# A minibinder interface on a 4Fe-4S dicluster protein

The target is a 4Fe-4S dicluster domain-containing protein, or one domain of it, from a Candidatus Lokiarchaeota archaeon.

Target sequence: MKRLKINEKRCTGCTQCILVCPINLQIEPKLKQGVIPPKKDSKTDLIMRVINGKTTLIHPEYCYNKDFDFECERCVKICPTGAFQIIDEE

Its site consists largely of loop residues: Thr12 through Thr15, Gln33, and Cys79 through Gly82. Lys9, Arg10, Gln16 and Lys77 contribute from helices. The binder is a helical protein of 78 residues.

Starting binder sequence: SDDLKDALKEVAKTSKTAKEMAKGVLDTLDKHGVSEEIRERGKLVAANTKTMLANGADEDYVKNIAKKDMAIIAELAN

Backbone model:
Amino acid sequence: MKRLKINEKRCTGCTQCILVCPINLQIEPKLKQGVIPPKKDSKTDLIMRVINGKTTLIHPEYCYNKDFDFECERCVKICPTGAFQIIDEE
Amino acid sequence: SDDLKDALKEVAKTSKTAKEMAKGVLDTLDKHGVSEEIRERGKLVAANTKTMLANGADEDYVKNIAKKDMAIIAELAN
């Protein structure tokens, strides 16, 4: 099973991963550069947010779910420091 | 590569705008003959800088992000 992971030590907090994630955009269609997304219930929150200057994975289980297209690599490809990885979990 | 780190610090010190800094990053990486992976990461810094500015992000914020990205990229180039 594939899982999305982040190395926070490489994250600069640029927010580009938040803005390009299709799951984030489905949950909050009005995501904008420089605007903190509205507070949401923890069970229905975004897949990821910037918290304390670093991208935090809130619902990484949404990524590579059987009900979603698992070929998405937007956050991996947009990150200039290579903070994201997609790993095989056993 | 101390030479690359020093060169990138100078780009950060002397660039007045985030756009100048992004260009200076690419020029510096070219001069130092970095790997294709590192060069592609530099292109992402420049592209993200352009995108953030186009979306109305604060110049000093974008410049600070680019500066942090360059520091990490310099470490990866080792």

All structures and binding effects described here are computed estimates that have not been tested by experiment.

The binder initially meets the target through helices 3 and 4. On helix 3, Arg41, Leu44 and Asn48 face target Ile78, Pro80 and Gln16, while Met52 and Asn55 reach target Gln33. On helix 4, Tyr61, Ile65, Lys68 and Asp69 line the target's Thr12 to Cys14 loop, and Ile72 and Leu76 lie against target Arg10.

Each candidate carries one or more swaps in the binder and is compared with the parent sequence, meaning the best design up to that point.

## The helices facing the target loops

The first candidate carries Arg41Asn and Tyr61Thr, and its predicted affinity falls far below that of the parent sequence. In the parent, Arg41 rests on target Pro80 and hydrogen-bonds to its backbone, despite the like charge of target Arg10 nearby. Tyr61 hydrogen-bonds to the backbone of target Gly13. Both replacements are shorter and may fail to reach these partners, but the candidate has no reliable modeled placement to check.

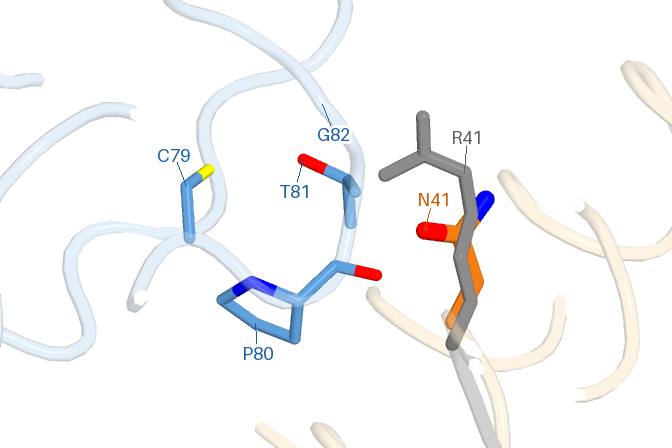
Arg41Asn near target Cys79, Pro80, Thr81 and Gly82, with the old side chain in gray, the new one in orange and target residues in blue. Each close-up shows one of several predicted models, with close polar atoms joined by dashes; the text counts only contacts that most of the models share.

With Asn55His, Ile65Val and Asp69Glu, the binder is expected to bind much worse. These swaps alter Asn55 against target Gln33, Ile65 against target Thr12 and Cys14, and the hydrogen bond from Asp69 to Thr12. Valine removes a carbon and glutamate adds one, which could disturb a close fit. No dependable complex emerges, and the effects cannot be separated.

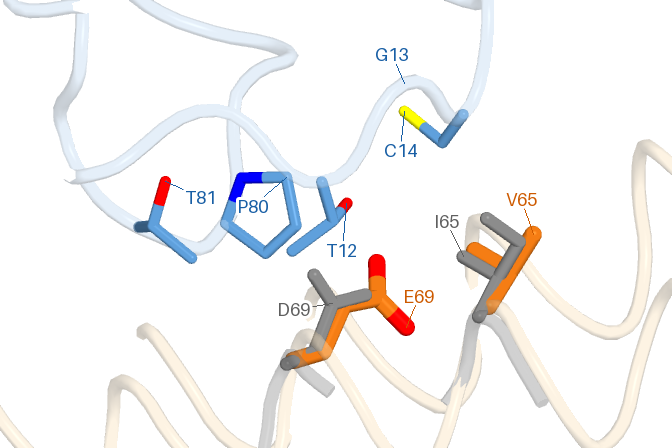
Asp69Glu and Ile65Val laid onto the parent's pose, near target Thr12, Cys14 and Pro80.

Leu44Phe, Asp69Ala and Ile73Thr together sharply weaken predicted binding. Leu44 sits against target Ile78 and Pro80, whereas Ile73 only grazes Pro80. Alanine cannot keep the side-chain hydrogen bond of Asp69, and phenylalanine needs more room than leucine. Either could matter, although the new contacts remain uncertain.

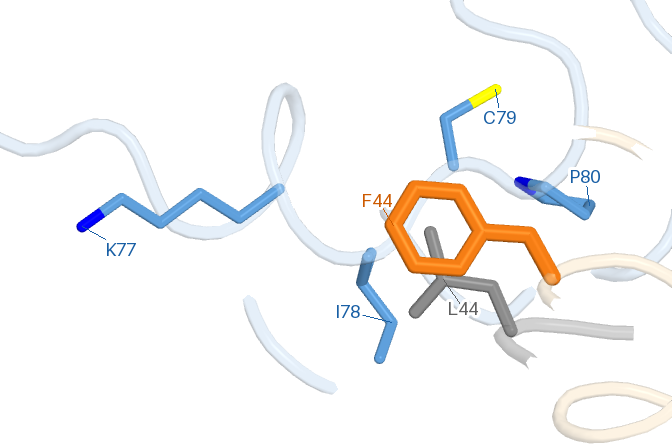
Leu44Phe beside target Lys77, Ile78, Cys79 and Pro80.

## Helix 4 along Thr12 and Gly13

For Ile65Thr with Ile73Arg, the computed verdict is a loss. Thr65 stays against target Thr12 and Cys14 and adds a hydrogen bond to the Thr12 backbone, while Arg73 remains marginal to the interface. Binder Asn48 gains a hydrogen bond to target Gln16, but Asp69 loses its contacts with Thr12 and Pro80, and Asn55 leaves target Gln33. The new polar contacts apparently do not compensate.

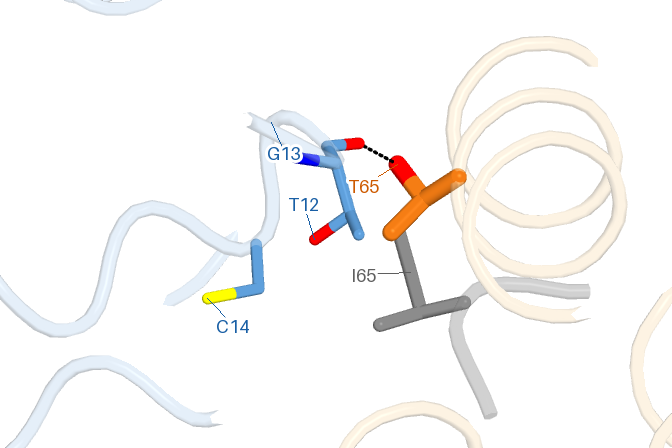
Ile65Thr next to target Thr12, Gly13 and Cys14.

Here Ile65Thr is examined alone, and predicted binding is diminished. The swap is therefore unfavorable even without Arg73. This model gives no trustworthy pose, but a plausible reason is that the smaller, polar threonine covers target Thr12 and Cys14 less well than isoleucine.

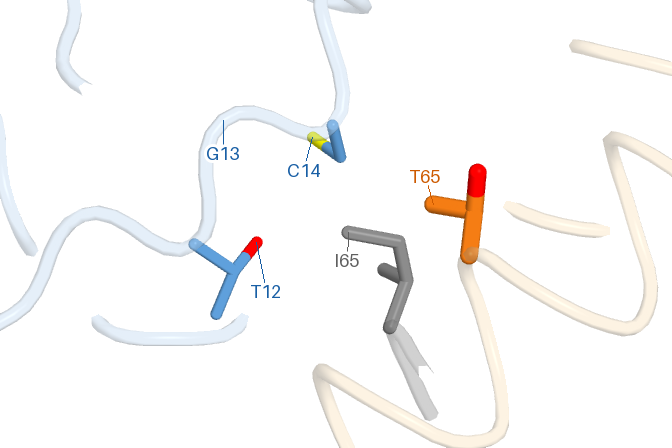
The single Ile65Thr swap beside target Thr12, Gly13 and Cys14.

The Tyr61Phe candidate has higher predicted affinity and becomes the parent sequence. Removing the hydroxyl eliminates the hydrogen bond to the target Gly13 backbone, and the remaining ring hardly contacts that residue. The bond is evidently dispensable in the model, though the contacts do not explain the gain.

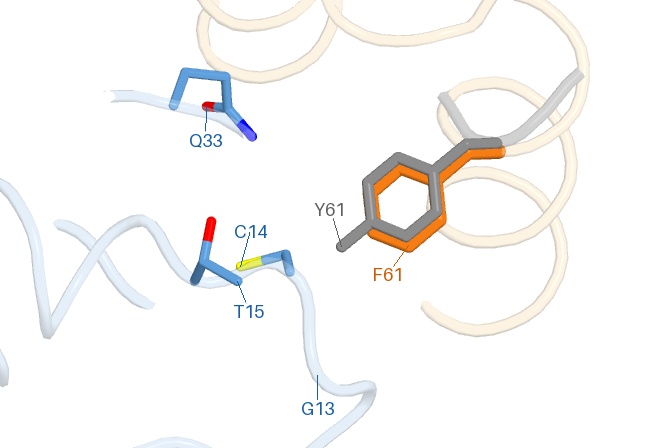
Tyr61Phe near target Gly13, Cys14, Thr15 and Gln33.

## The surface around Cys14 and Gln33

A candidate combining Leu44Phe, Met52Leu and Ala57Ile is expected to bind far worse. In the parent, flexible Met52 spans target Cys14, Gln16 and Gln33, and Ala57, in the loop between helices 3 and 4, meets Gln33. Branched side chains may fit here less easily, but the complex is too uncertain to tell. Phe44 is also present, as in an earlier unfavorable candidate.

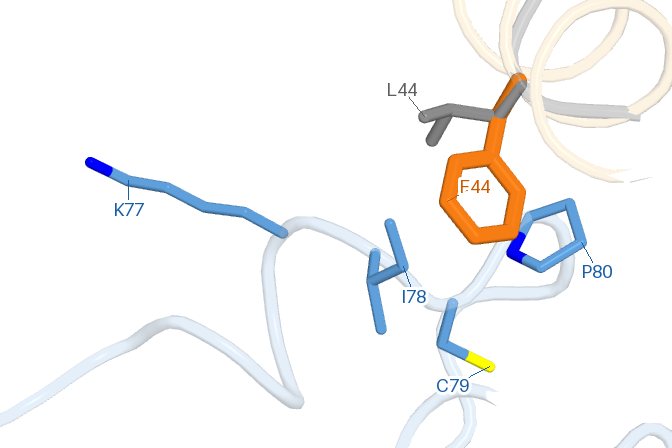
Leu44Phe laid onto the parent's pose, beside target Lys77 through Pro80.

His32Phe, Phe61Trp and Asp69His strengthen modeled binding, and all three pass into the parent sequence. The larger ring of Trp61 reaches target Cys14 and Gly34. His69 keeps the hydrogen bond to target Thr12 and the contact with Pro80, while adding packing against Thr12 and Cys14. Binder Asn48 trades its hydrogen bond to the target Ile78 backbone for contact with Pro80. Position 32, on binder helix 2, has no consistent target contact before or after. Fuller coverage of the Cys14 loop is a reasonable explanation, although no swap can be credited individually.

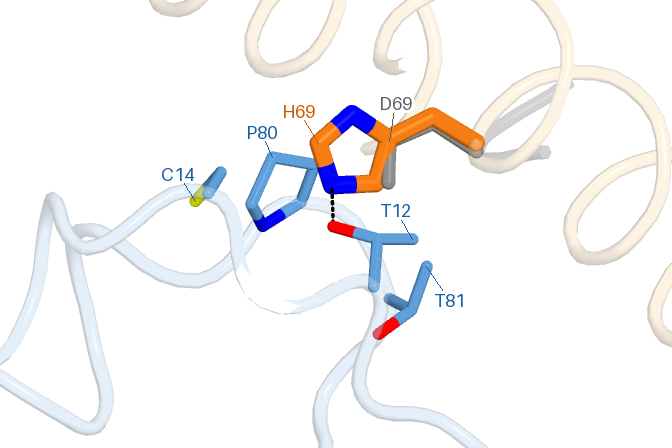
Asp69His among target Thr12, Cys14, Pro80 and Thr81.

## The edges at Gln33 and Arg10

The prediction for Asn55Glu with Leu76Gln is a loss. Glu55 still touches target Gln33 but lacks the hydrogen bond that Asn55 makes in the parent. Gln76 gives up packing on target Arg10 and instead hydrogen-bonds to the target Thr81 backbone, as does binder Arg41. Exposed hydrogen bonds compete with water, so these may be worth less than the contacts they replace.

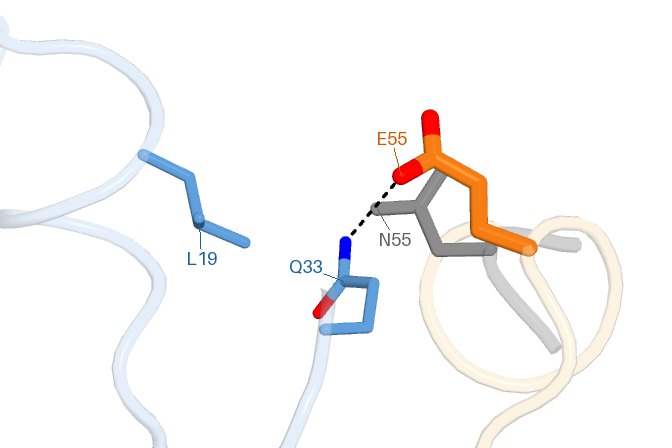
Asn55Glu near target Leu19 and Gln33.

Next, Ala57Leu and Leu76His are examined together, and computed binding is reduced. Leu57 still meets target Gln33, and His76 still lies on target Arg10. Elsewhere in the binder, Met52 loses Gln33 while Asn48 gains a hydrogen bond to target Gln16. The larger residue at 57 may displace Met52, or histidine may suit the hydrocarbon stem of Arg10 less well than leucine.

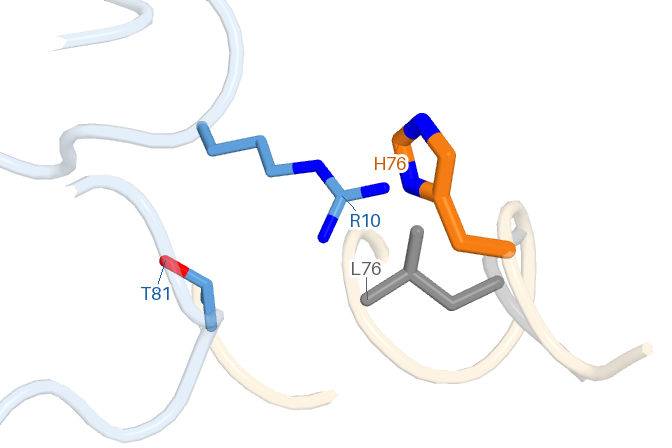
Leu76His beside target Arg10 and Thr81.

The candidate with His69Leu, Ile72Gln and Leu76Glu shows a large drop in predicted affinity. Leucine cannot reproduce the hydrogen bond from His69 to target Thr12, and the other swaps make polar the binder patch that covers target Arg10 and Thr81. Glutamate could in principle pair with Arg10, but no credible pose supports such a salt bridge.

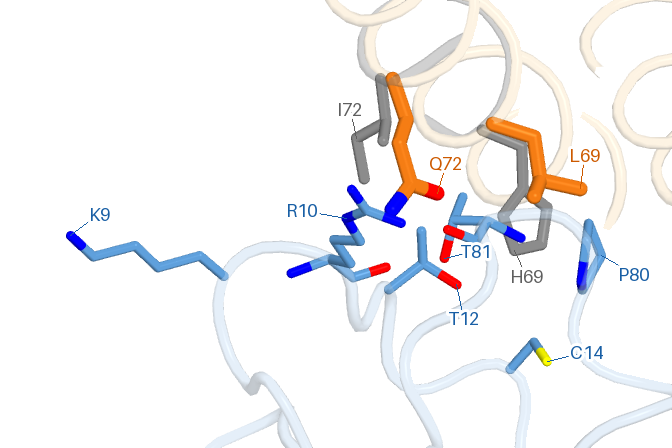
His69Leu and Ile72Gln laid onto the parent's pose, near target Arg10, Thr12, Pro80 and Thr81.

## The contacts around Pro80 and the Cys14 loop

With Arg41Tyr, Asn48Gln and Met52Gln, modeled binding is much worse and the binder shifts on the target. Position 41 leaves target Thr81 and only brushes Val20, position 48 moves from target Pro80 to Leu19, and Gln52 keeps target Gln33 but not Cys14. On helix 4, Ile65 and Lys68 lose target Thr12, and His69 loses Cys14. Changes on one helix thus appear to pull the other out of register.

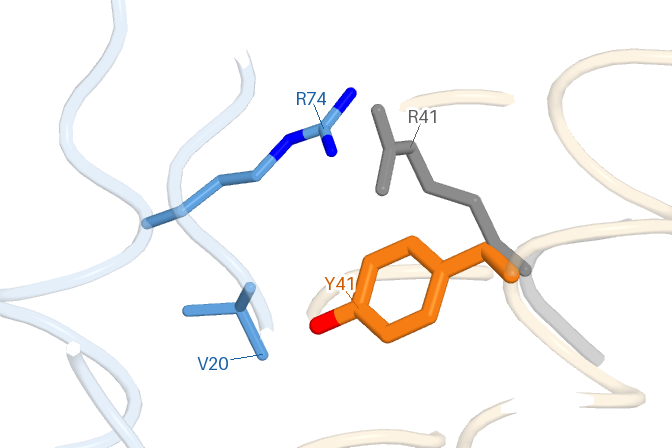
Arg41Tyr near target Val20 and Arg74, with the old binder laid onto the new pose.

Leu44Phe alone greatly weakens predicted binding. Where leucine touches target Pro80, the ring also reaches Cys14 and Gln16, and the binder moves. New contacts form around target Gln33 and Gly34, but binder Arg41, Asn48 and Asn55 lose target Thr81, Pro80 and Gln33, respectively. The ring seems too bulky for the original arrangement, which could also contribute to the earlier losses involving this swap.

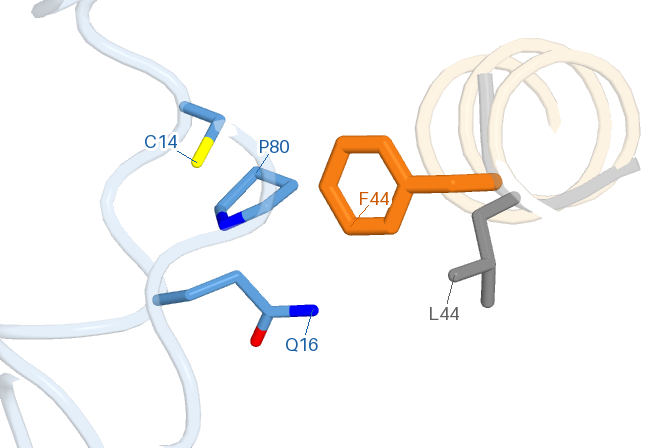
Leu44Phe beside target Cys14, Gln16 and Pro80, with the old binder laid onto the new pose.

For Met52Phe with Ile72Thr, the computed result is a large loss. Phe52 keeps target Cys14 and Gln33 and adds Gln16, while binder Asn48 gains hydrogen bonds to target Gln16 and the Ile78 backbone. However, the shorter Thr72 retains target Thr81 but not Arg10, Ile65 loses target Thr12, and Asn55 loses Gln33. Crowding at 52 and reduced nonpolar cover at 72 are both possible causes.

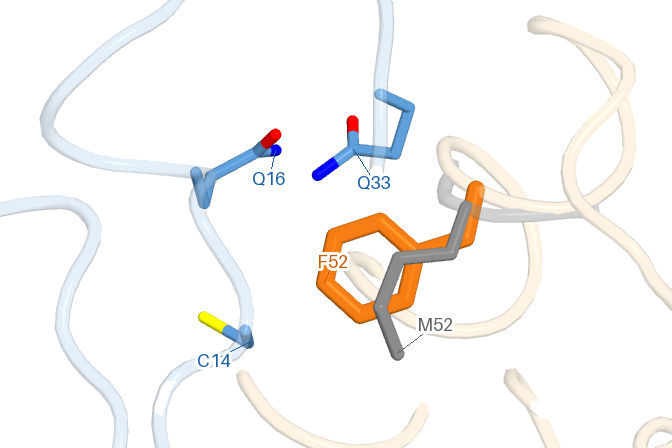
Met52Phe against target Cys14, Gln16 and Gln33.

Here Arg41Asn is paired with Lys68Phe, and predicted binding is severely diminished. The parent's long, positively charged side chains lie against target Thr81 and Thr12, respectively. Neither a short amide nor a rigid ring offers the same flexible reach, although the model gives no firm placement to confirm this reading.

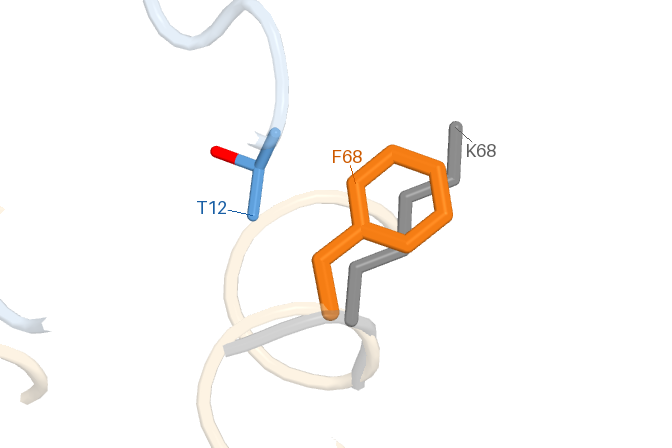
Lys68Phe laid onto the parent's pose, next to target Thr12.

The Leu44Phe and His69Ser candidate has far lower predicted affinity, and its pose is unresolved. Serine can form hydrogen bonds but is probably too small to span target Thr12, Cys14 and Pro80 as histidine does. Because Phe44 is strongly unfavorable alone, the result says little about serine itself.

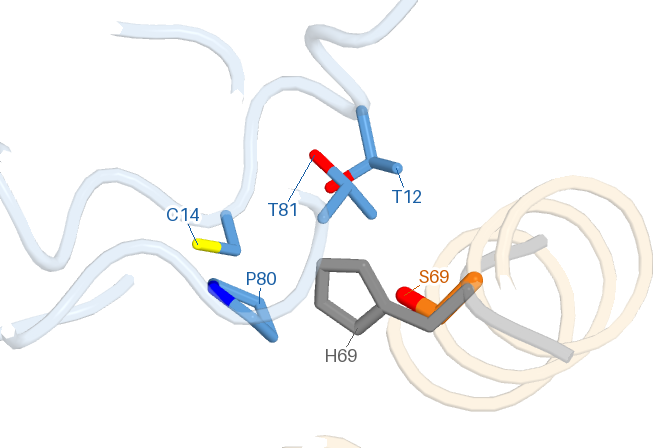
His69Ser among target Thr12, Cys14, Pro80 and Thr81.

## Helices 2 and 4

With Val25Leu and Asp60Glu, the binder is expected to bind better, and both swaps enter the parent sequence. Neither position 25 on helix 2 nor position 60 on helix 4 contacts the target consistently, before or after, so contacts do not explain the gain. Leucine and glutamate generally favor helices more than valine and aspartate do, and may steady the binder's fold.

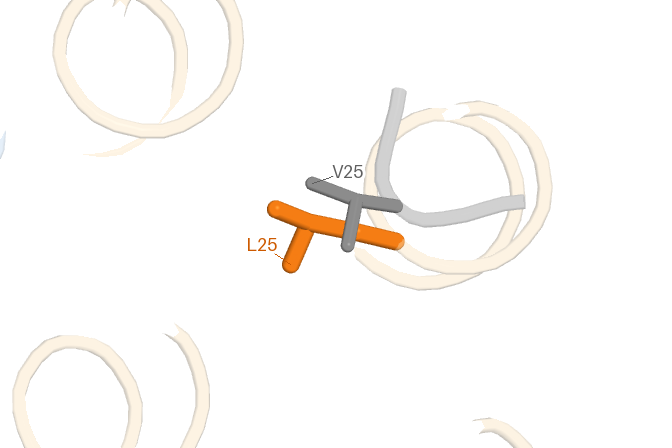
Val25Leu in the binder, with no target residue close enough to be drawn.

Ile65Arg weakens predicted binding and is not retained. Like threonine in the earlier pair, arginine keeps contact with target Thr12 and Cys14 and adds a hydrogen bond to the Thr12 backbone. Binder Met52 gains Cys14 and Asn55 hydrogen-bonds to target Gln33, while Arg41 exchanges its Pro80 contacts for a hydrogen bond to the target Cys79 backbone. With both a smaller and a larger polar residue faring worse, position 65 appears to prefer the nonpolar shape of isoleucine.

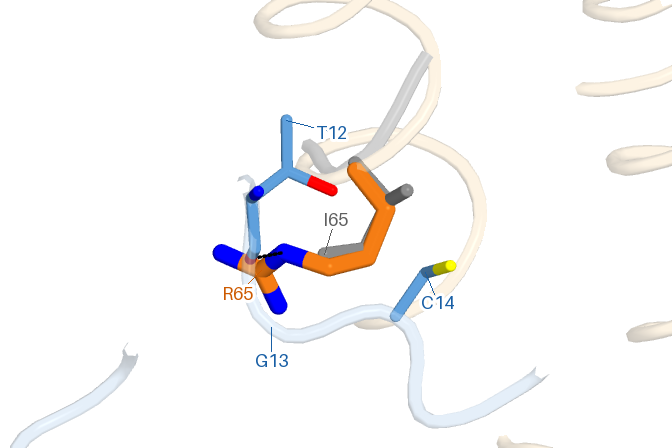
Ile65Arg beside target Thr12, Gly13 and Cys14.

## What the target asks of a binder

The best design carries Val25Leu, His32Phe, Asp60Glu, Tyr61Trp and Asp69His. It is predicted to bind far better than the starting design, with a confidently modeled interface.

Final binder sequence: SDDLKDALKEVAKTSKTAKEMAKGLLDTLDKFGVSEEIRERGKLVAANTKTMLANGADEEWVKNIAKKHMAIIAELAN

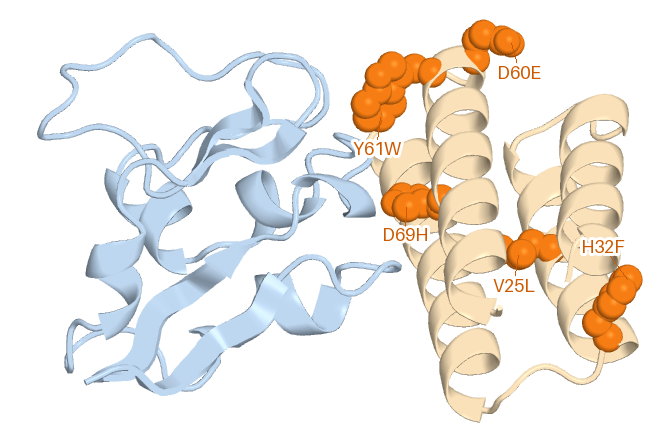
The final complex, with the target in pale blue, the binder in pale orange and side chains that differ from the start as orange spheres.

The predictions favor close packing over target Thr12, Cys14 and Pro80. On binder helix 4, this means a large aromatic at 61, nonpolar isoleucine at 65, and a residue at 69 that, like histidine, can pack while hydrogen-bonding to Thr12. Lys68 flanks that patch, and nonpolar Ile72 and Leu76 cover target Arg10.

On helix 3, the favored design keeps the long Arg41 and medium-sized Leu44, Val45 and Asn48 around target Pro80. Flexible Met52, polar Asn55 and the small loop residue Ala57 meet target Gln33. Helix-favoring residues away from the interface may also help. Most of these preferences rest on combined swaps and are tentative.

The clearest changes to avoid, each predicted to be unfavorable alone, are phenylalanine at 44 and threonine or arginine at 65. More broadly, the models do not favor adding hydrogen bonds at the expense of the existing fit.